Antibody substitutions against an ABM domain-containing protein

The target was an ABM domain-containing protein from Bacillaceae: MNDEITVFMEYKIKAEFDEQYKTLMNSISSKLNAGGAADVHWYKAADQDSLYVEFFKVETYSMYLSLKEARLQKDVPVYSKLHEMIDGGAAKLHCWAFIKQNLEGKD

The starting Fv, numbered sequentially along each chain (H: heavy, L: light, target residues unprefixed), was: VH: QVQLQQSGAEVKKPGESLKISCEASGYKSTLFWIGWVRQMPGKGLEWMGIILIADSYTRYSPPFQGQVTITADRSITTAYLEWSSLKASDTAMYYCARDVNFAFGYTFDPWGQGTLVTVSS VL: DIQMTQSPDSLAVSLGERATINCESSQTLYYSDDEFQELAWYQQKPGQPPKLLISWGDELASGVPDRFSGSGSGTSFTLTISSLQAEDVAVYYCQQYFKAPVTFGQGTRLEIK

Structure prediction before any mutation:
């Protein structure tokens, strides 16, 4: 319950929005930080065109669920705009939550 | 429709403790955020802090950090604002309000009816 | 912290006339010049809690009459009531939510002239 959660958000951006999406991602990153996410990192797939991953940490599983729900809301203009840019729309926004595991007794 | 019902007005003396409540109804889950806002007599609005009902994760505005405690009871979907030792300067109207942005920036709708707290000798 | 300054502190407007309330922030409330203004407007009628009128700079909240509108960008924002009604007598607050802690303007009291 109180485990820090590592969050991945994955989606493919329509080719015509690739430049606009990069600008939008600055807003997304700032909103994640304002909402309590930490260690926000952003990746583009090396082996698939316009596939992007957001990586960040949140302090609790419920906080992850709250941020996931926000990502699906049409009432949040930043995310509504992101849905328009995603190839396949909001239905193709995928996310997963992970708990870091320790290797061989290291923390 | 989400509705917020706050506990009744309080008249207290300096040094006394106080816990006021904000009960939410009409919700679909415990994944919602309740903020607390102070309005001193004849003054504007001040954000005090916010809590996620589901697990009591809290954030405070810096002037209020350590001055008040925000807690929640998820089983009755209720948020609380608590003082361990009231000061006369704590006299104000206190509102709770639901954040509609899921902690993605705080805008508030709806608001509770307010709880007037009067602290005087 | 981002300071929010409203003007005027109070104004009186005749029924049916346009009312304009200004709000200035100490820094910009968006990350690009074309995006989302992270600014809200609230109405607080006498003896009532605040009510959300506008979010994202110009989006009306559900149930808010369309005589209310928000505009502006950068650091300068405006709430406009196109045709003042008697029920619009209230104090109006702007609020930024670009950076925590979220902050409110000092309020503008609107009265019938």
């Amino acid at each position: 319950m109180n485990d820090e959660i590592t969050v991945f958000m994955e989606y493919k951006i329509k080719a015509e929005f690739d430049e606009q999406y990069k600008t939008l991602m600055n807003s997304i990153s700032s909103k994640l930080n304002a909402g309590g996410a930490a260690d926000v990192h952003w990746y583009k797939a090396a082996d698939q065109d316009s596939l992007y991953v957001e990586f960040f940490k949140v302090e609790t599983y419920s906080m992850y669920l709250s941020l996931k729900e926000a990502r699906l809301q049409k009432d949040v203009p930043v995310y509504s705009k992101l849905h328009e840019m995603i190839d396949g729309g909001a239905a193709k926004l995928h996310c997963w939550a992970f708990i870091k595991q320790n290797l061989e007794g290291k923390d | 429709q989400v509705q917020l019902q706050q506990s009744g007005a309080e008249v207290k003396k300096p040094g006394e403790s106080l816990k006021i409540s904000c009960e939410a109804s009409g919700y679909k889950s415990t994944l919602f955020w309740i903020g607390w806002v102070r309005q001193m007599p004849g003054k504007g609005l001040e954000w005090m802090g916010i809590i996620l009902i589901a697990d009591s994760y809290t954030r405070y505005s810096p002037p209020f950090q350590g001055q008040v405690t925000i807690t929640a009871d998820r089983s009755i979907t209720t948020a609380y604002l608590e003082w361990s030792s009231l000061k006369a300067s704590d006299t104000a109207m206190y509102y709770c309000a639901r954040d509609v942005n899921f902690a993605f920036g705080y805008t508030f709708d709806p608001w509770g009816q307010g709880t007037l707290v009067t602290v005087s000798s | 912290d981002i300071q929010m300054t409203q003007s005027p502190d109070s104004l009186a407007v005749s029924l049916g006339e346009r009312a304009t309330i200004n709000c200035e922030s100490s820094q910009t409330l968006y990350y690009s010049d074309d995006e989302f203004q992270e600014l809200a407007w609230y109405q607080q009628k006498p003896g009532q809690p605040p009510k959300l009128l506008i979010s994202w700079g110009d989006e009306l909240a559900s149930g808010v009459p369309d005589r209310f509108s928000g505009s502006g960008s950068g650091t300068s924002f405006t709430l406009t009531i196109s045709s003042l009604q008697a029920e619009d007598v209230a104090v109006y607050y702007c609020q930024q939510y670009f950076k925590a802690p979220v902050t409110f303007g000092q309020g503008t009291r609107l009265e019938i002239k």

All structures and binding changes were predicted by a computational model, and none was measured.

1. The first step changed H:leucine 52 to arginine, H:arginine 59 to threonine, H:phenylalanine 102 to arginine and L:phenylalanine 36 to threonine. H:Leu52 had touched Ser62, H:Arg59 had grazed Ala34, H:Phe102 had covered Glu69, Ala70 and Gln73, and L:Phe36 had met Pro77, Val78 and Lys81. The model said this greatly weakened the interface. No reliable pose emerged, perhaps because polar groups replaced several hydrophobic contacts.

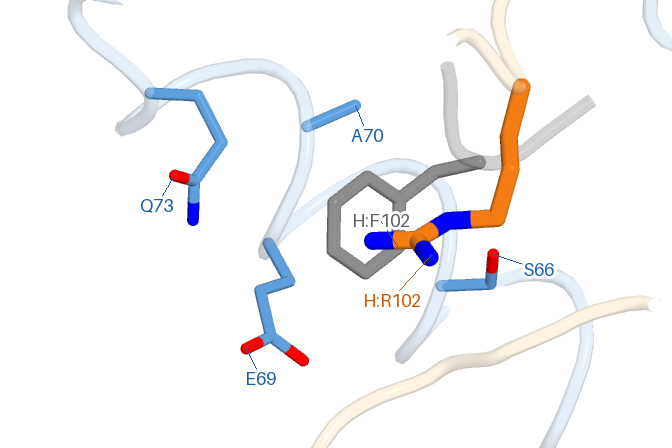
H:phenylalanine 102 to arginine, overlaid on the earlier pose near Glu69, Ala70 and Gln73, with the old side chain gray, the new orange and target residues blue. Throughout, dashed lines are the polar contacts of just the one model drawn; the discussion ignores those that don't recur across predictions.

2. Next came H:aspartate 55 to threonine, H:tyrosine 57 to lysine, L:phenylalanine 36 to tyrosine and L:tyrosine 97 to arginine. H:Asp55 had hydrogen-bonded to Thr60, H:Tyr57 had rested against Glu59 and Met63, L:Phe36 had adjoined Pro77, and L:Tyr97 had made a backbone hydrogen bond with Lys31. These rendered the modelled binder far less sticky. Its placement was uncertain, leaving the cause unresolved.

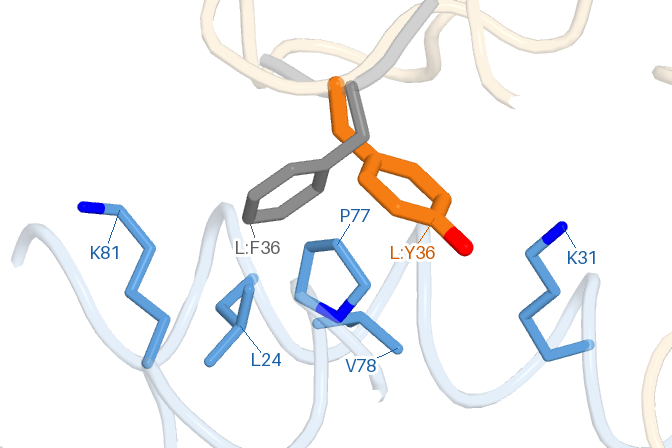
L:phenylalanine 36 to tyrosine near Pro77, Val78 and Lys81.

3. This step changed H:leucine 31 to alanine, beside Ser62 and Leu65, and H:phenylalanine 102 to tryptophan, beside Ala70. The pair was worth a look because it severely impaired predicted binding. There was no dependable pose; alanine may have been too short, or tryptophan too bulky.

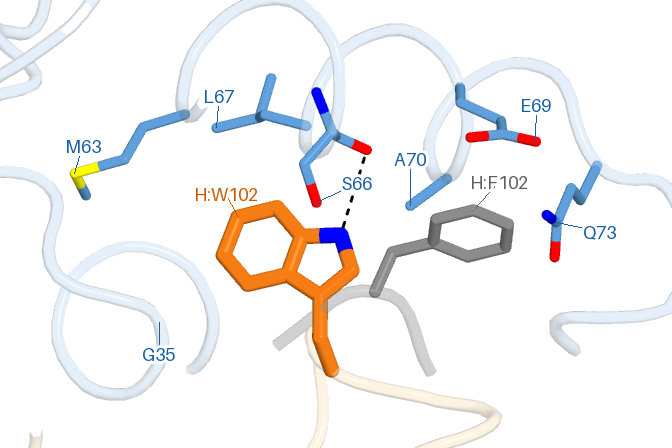
H:phenylalanine 102 to tryptophan near Glu69, Ala70 and Gln73.

4. The substitutions were H:leucine 31 to valine (at Ser62 and Leu65), H:tyrosine 57 to tryptophan (at Glu59 and Met63), L:phenylalanine 36 to methionine (at Pro77) and L:tyrosine 97 to phenylalanine (at Lys31). The model said they weakened the interface. H:Val31 traded Ser62 for Ser66, H:Trp57 added a hydrogen bond to Glu59, and both light-chain positions kept their partners. These contacts did not explain the decline.

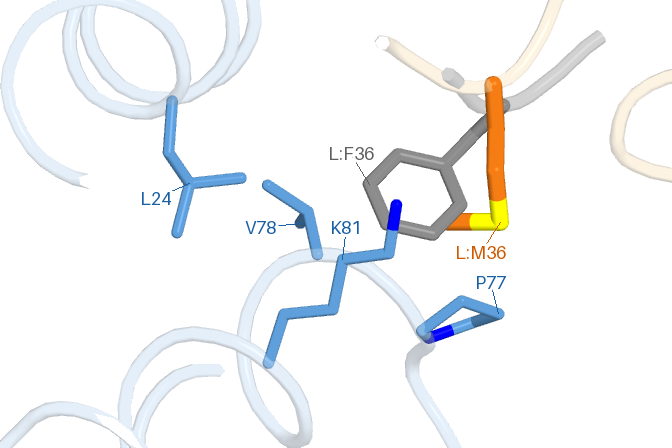
L:phenylalanine 36 to methionine near Pro77, Val78 and Lys81.

5. Here H:leucine 52 to aspartate accompanied H:phenylalanine 104 to leucine. The former residue had touched Ser62, the latter Lys31, Val76, Val78 and Tyr79. The binder became much less sticky in the prediction and found no convincing pose. Burying a carboxylate may have been costly, although neither substitution was isolated.

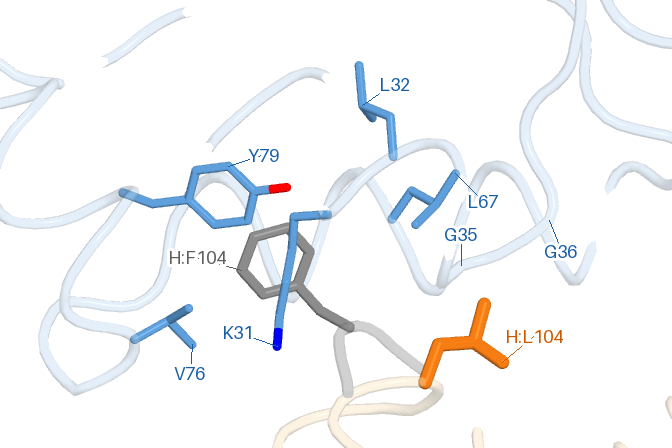
H:phenylalanine 104 to leucine near Lys31, Val76 and Tyr79.

6. This step changed H:glycine 105 to glutamine and L:glutamate 38 to glutamine. The glycine had brushed Lys31, and the glutamate had formed a salt bridge with it. The pair was notable for hardly moving predicted binding, and the baseline stayed. Both glutamines only skimmed the target, while H:Trp33 and H:Leu52 gained Met63. The salt bridge was apparently dispensable, or its loss was offset.

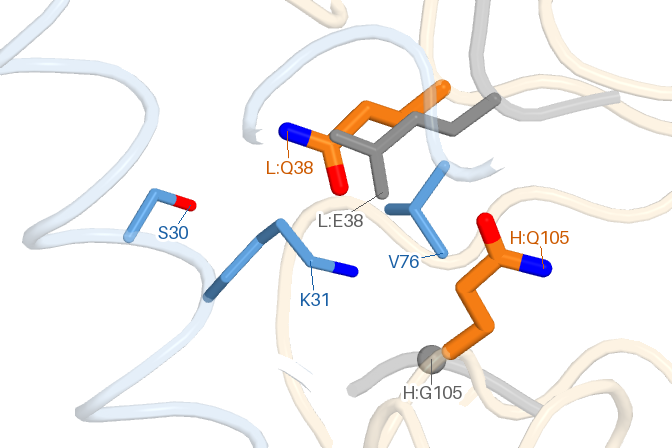
L:glutamate 38 to glutamine and H:glycine 105 to glutamine near Ser30, Lys31 and Val76.

7. Next were H:aspartate 55 to glutamate (at Thr60), H:tyrosine 57 to phenylalanine (at Glu59), H:phenylalanine 104 to tyrosine (at Val76) and L:tyrosine 97 to leucine (at Lys31). The model said the interface weakened sharply. With no trustworthy pose, these mostly conservative changes could not be judged separately.

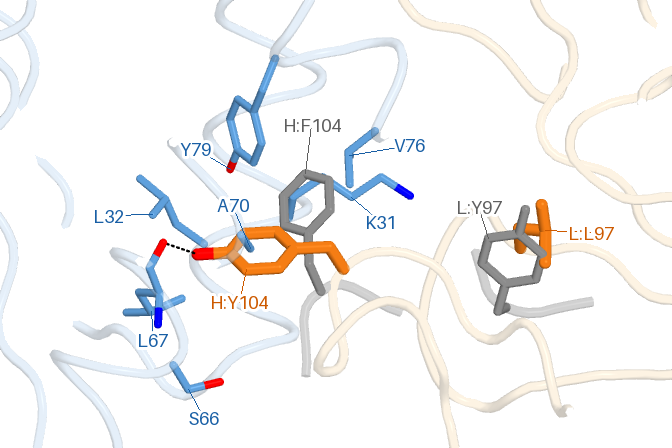
H:phenylalanine 104 to tyrosine and L:tyrosine 97 to leucine near Lys31, Val76 and Tyr79.

8. The step combined H:threonine 58 to serine, H:phenylalanine 102 to glycine, H:glycine 105 to alanine and L:glutamate 59 to arginine. H:Thr58 had lacked a steady partner, H:Phe102 had covered Glu69, Ala70 and Gln73, H:Gly105 had grazed Lys31, and L:Glu59 had grazed Pro77. The modelled binder became stickier, and this variant became the baseline. L:Arg59 settled against Pro77, and although H:Gly102 merely brushed Ser66, neighbouring H:Asn101 and H:Ala103 reached Val76 and Leu67. Removing the ring may have let CDR-H3 sit closer.

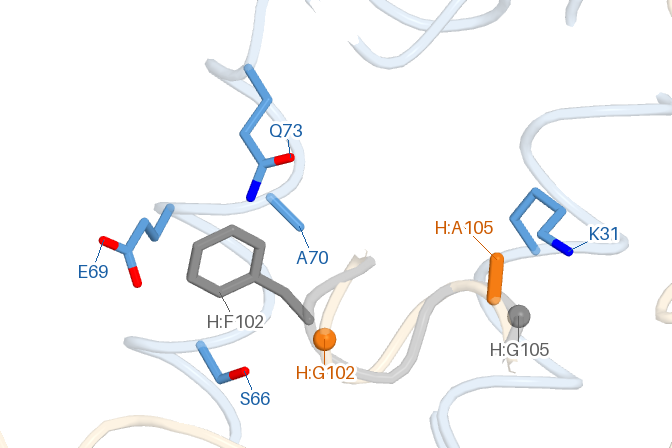
H:phenylalanine 102 to glycine and H:glycine 105 to alanine near Lys31, Ser66, Glu69 and Ala70.

9. Then came H:alanine 54 to leucine, H:aspartate 55 to threonine, H:arginine 59 to histidine and L:tyrosine 31 to phenylalanine. H:Ala54 had skimmed Ser62, H:Asp55 and H:Arg59 had hydrogen-bonded to Thr60 and the Ala34 backbone respectively, and L:Tyr31 had lain along Asn26, Ser27 and Ser30. The set merited attention because it greatly impaired predicted binding. Both hydrogen bonds vanished and the pose shifted, carrying L:Phe31 to Gln20, Thr23, Leu24 and Lys81. The lost polar groups may have helped orient the binder.

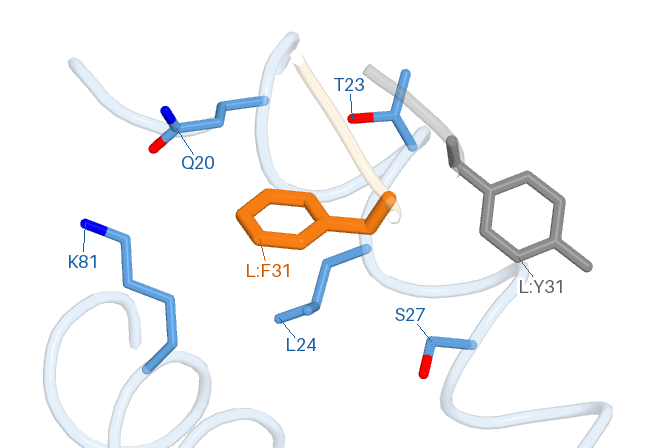
L:tyrosine 31 to phenylalanine near Gln20, Thr23, Leu24 and Lys81, with the old binder overlaid on the new pose.

10. The substitutions were H:phenylalanine 104 to leucine, L:tyrosine 30 to threonine, L:serine 32 to valine and L:glutamate 38 to valine. H:Phe104 and L:Glu38 had engaged Lys31, L:Ser32 had brushed Thr23, and L:Tyr30 had held no steady contact. The model said they strengthened the interface, and all entered the baseline. H:Leu104 met Gly35, L:Val32 met Asn26, and L:Asp33 gained a hydrogen bond to Ser27. A closer CDR-L1 fit plausibly outweighed the lost salt bridge. H:Leu104, also present in step 5, was evidently acceptable in this setting.

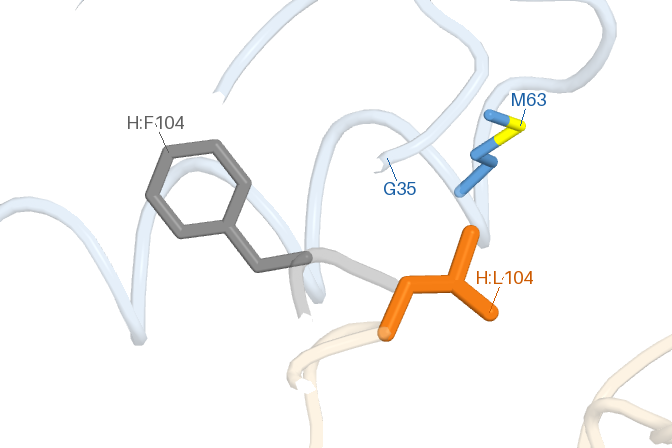
H:phenylalanine 104 to leucine near Gly35 and Met63, with the old binder overlaid on the new pose.

11. This step changed H:leucine 52 to isoleucine (at Ser62 and Met63), L:tyrosine 31 to methionine (at Ser27, Ser30, Lys31 and Val78), L:aspartate 33 to tyrosine (at Thr23 and Ser27) and L:tryptophan 56 to methionine (at Pro77 and Val78). These left the binder far less sticky in the prediction. No credible pose remained, possibly because flexible methionines replaced broad rings around Val78.

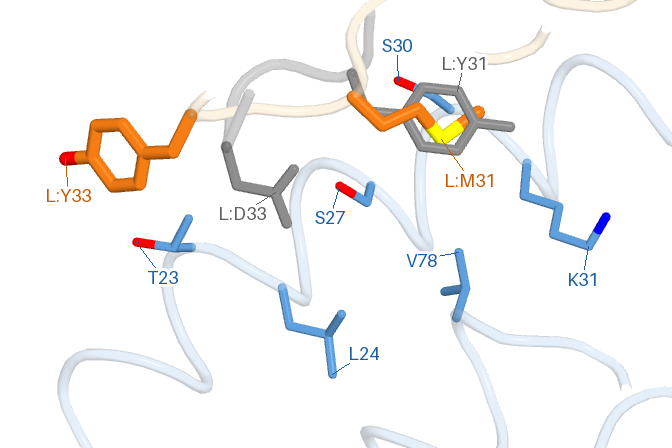
L:tyrosine 31 to methionine and L:aspartate 33 to tyrosine near Thr23, Ser27, Ser30 and Val78.

12. Next were H:aspartate 55 to threonine, H:tyrosine 57 to phenylalanine, L:tyrosine 31 to glutamate and L:tryptophan 56 to proline. The heavy-chain residues had hydrogen-bonded to Thr60 and Glu59 respectively, and both light-chain rings had touched Val78. The set was instructive because it badly impaired predicted binding. The pose was unresolved, but polar anchors and aromatic cover had probably been lost together.

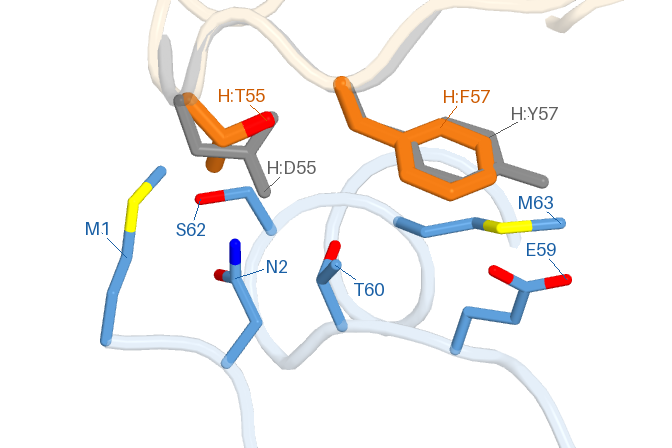
H:tyrosine 57 to phenylalanine and H:aspartate 55 to threonine, overlaid on the earlier pose near Glu59, Thr60 and Met63.

13. The step combined H:leucine 31 to asparagine (at Ser62, Leu65, Ser66 and Glu69), H:arginine 59 to leucine (bonded to Ala34), H:tyrosine 106 to leucine (grazing Ala34) and L:tryptophan 56 to tyrosine (at Pro77 and Val78). The model said the interface weakened greatly. H:Asn31 only skimmed the helix, H:Leu59 lost contact, and L:Tyr56 kept only Pro77. Thinner hydrophobic packing was a likely contributor.

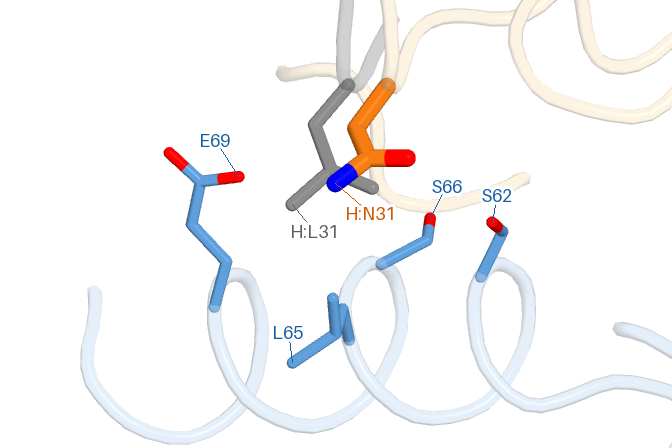
H:leucine 31 to asparagine near Ser62, Leu65, Ser66 and Glu69.

14. Then came H:arginine 59 to glutamine (bonded to Ala34), L:tyrosine 31 to glutamine (spanning Ser27 to Lys31), L:aspartate 33 to asparagine (bonded to Ser27) and L:glutamate 35 to aspartate (paired with Lys81). They rendered the modelled binder much less sticky. L:Asp35 kept the salt bridge, but H:Gln59 disengaged, and L:Gln31 and L:Asn33 made only glancing contact. Amides seemingly could not replace the ring and charges.

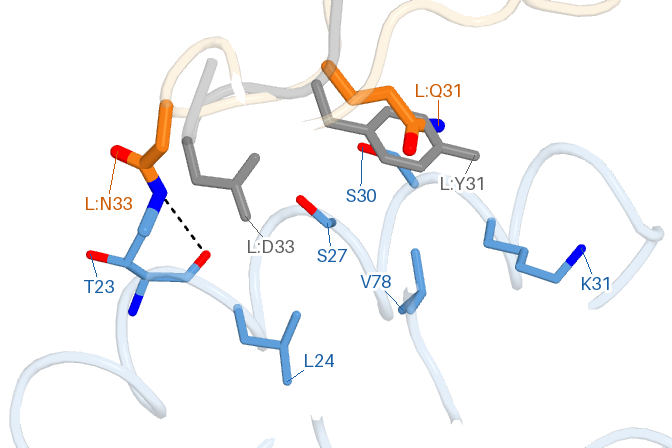
L:tyrosine 31 to glutamine and L:aspartate 33 to asparagine near Thr23, Ser27, Ser30 and Lys31.

15. This step changed H:asparagine 101 to glutamate and H:alanine 103 to glycine. The asparagine had touched Val76 and made a backbone hydrogen bond with Gln73; the alanine had brushed Ser66 and Ala70. The pair deserved a look because it improved predicted binding, and it became the baseline. H:Glu101 kept those contacts and added a salt bridge to Lys31, although H:Arg59 lost its bond to Ala34. The new charge pair probably helped, perhaps aided by glycine's flexibility.

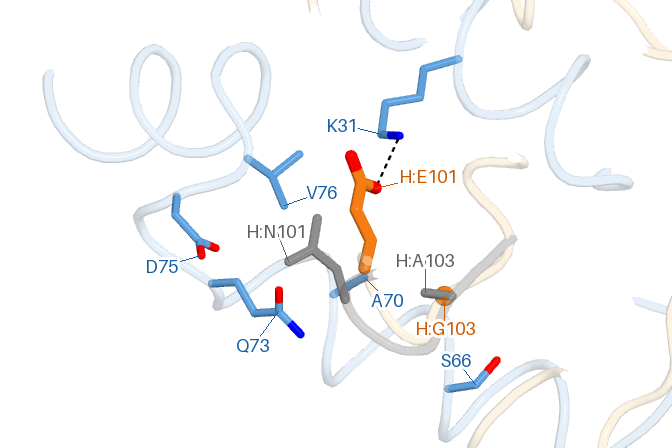
H:asparagine 101 to glutamate and H:alanine 103 to glycine near Lys31, Gln73 and Val76.

16. The substitutions were H:leucine 31 to proline (at Ser62 and Leu65), H:alanine 54 to threonine (grazing Ser62), H:tyrosine 57 to asparagine (at Glu59, Thr60 and Met63) and H:glycine 102 to leucine (grazing Ser66). The model said they weakened the interface sharply. H:Thr54 and H:Leu102 gained hydrogen bonds, but H:Pro31 left Leu65, H:Asn57 left Thr60, and H:Glu101 left Val76. The new bonds apparently could not repay the lost packing.

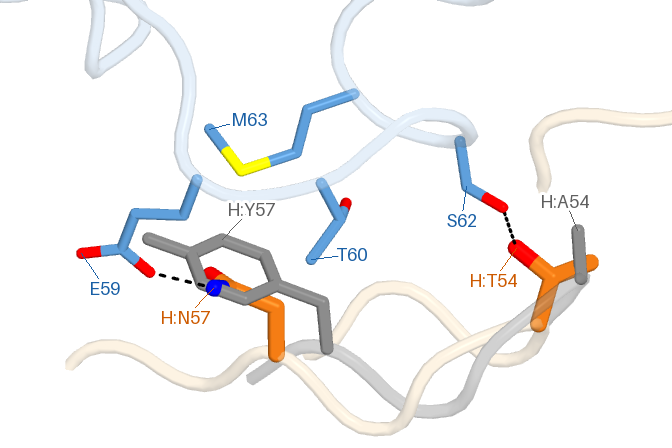
H:tyrosine 57 to asparagine and H:alanine 54 to threonine near Glu59, Thr60, Ser62 and Met63.

The best design carried steps 8, 10 and 15, with a confidently modelled interface and far better predicted binding than the start: VH: QVQLQQSGAEVKKPGESLKISCEASGYKSTLFWIGWVRQMPGKGLEWMGIILIADSYSRYSPPFQGQVTITADRSITTAYLEWSSLKASDTAMYYCARDVEGGLAYTFDPWGQGTLVTVSS VL: DIQMTQSPDSLAVSLGERATINCESSQTLTYVDDEFQVLAWYQQKPGQPPKLLISWGDRLASGVPDRFSGSGSGTSFTLTISSLQAEDVAVYYCQQYFKAPVTFGQGTRLEIK

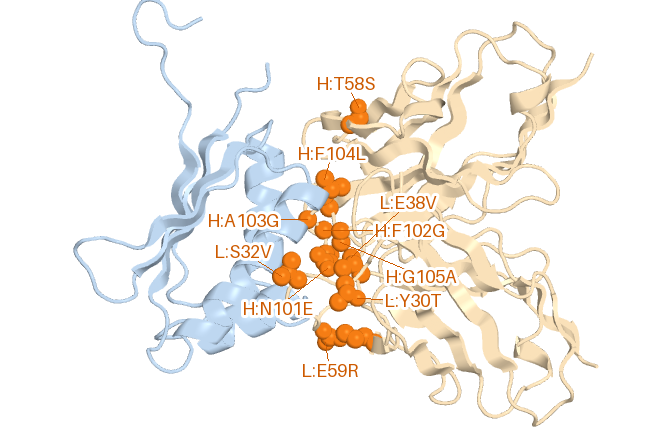
The final complex, with the target pale blue, the binder pale orange and side chains differing from the start as orange spheres.

Because substitutions came in groups, the preferences for single positions remained inferences. Along Glu59 to Ser66, the predictions favored hydrophobic H:Leu31 and H:Leu52, aromatic H:Trp33 and H:Tyr57, and H:Asp55 hydrogen-bonded to Thr60. Around Pro77 and Val78 they favored the rings of L:Tyr31, L:Phe36 and L:Trp56, with L:Arg59 alongside. Carboxylates suited Lys31 (H:Glu101), Lys81 (L:Glu35) and Ser27 (L:Asp33). CDR-H3 fared best with glycines at H:102 and H:103 and leucine at H:104. The predictions argued against bulk at H:102, shrinking H:Leu31, removing the light-chain rings, and replacing H:Asp55 or H:Arg59.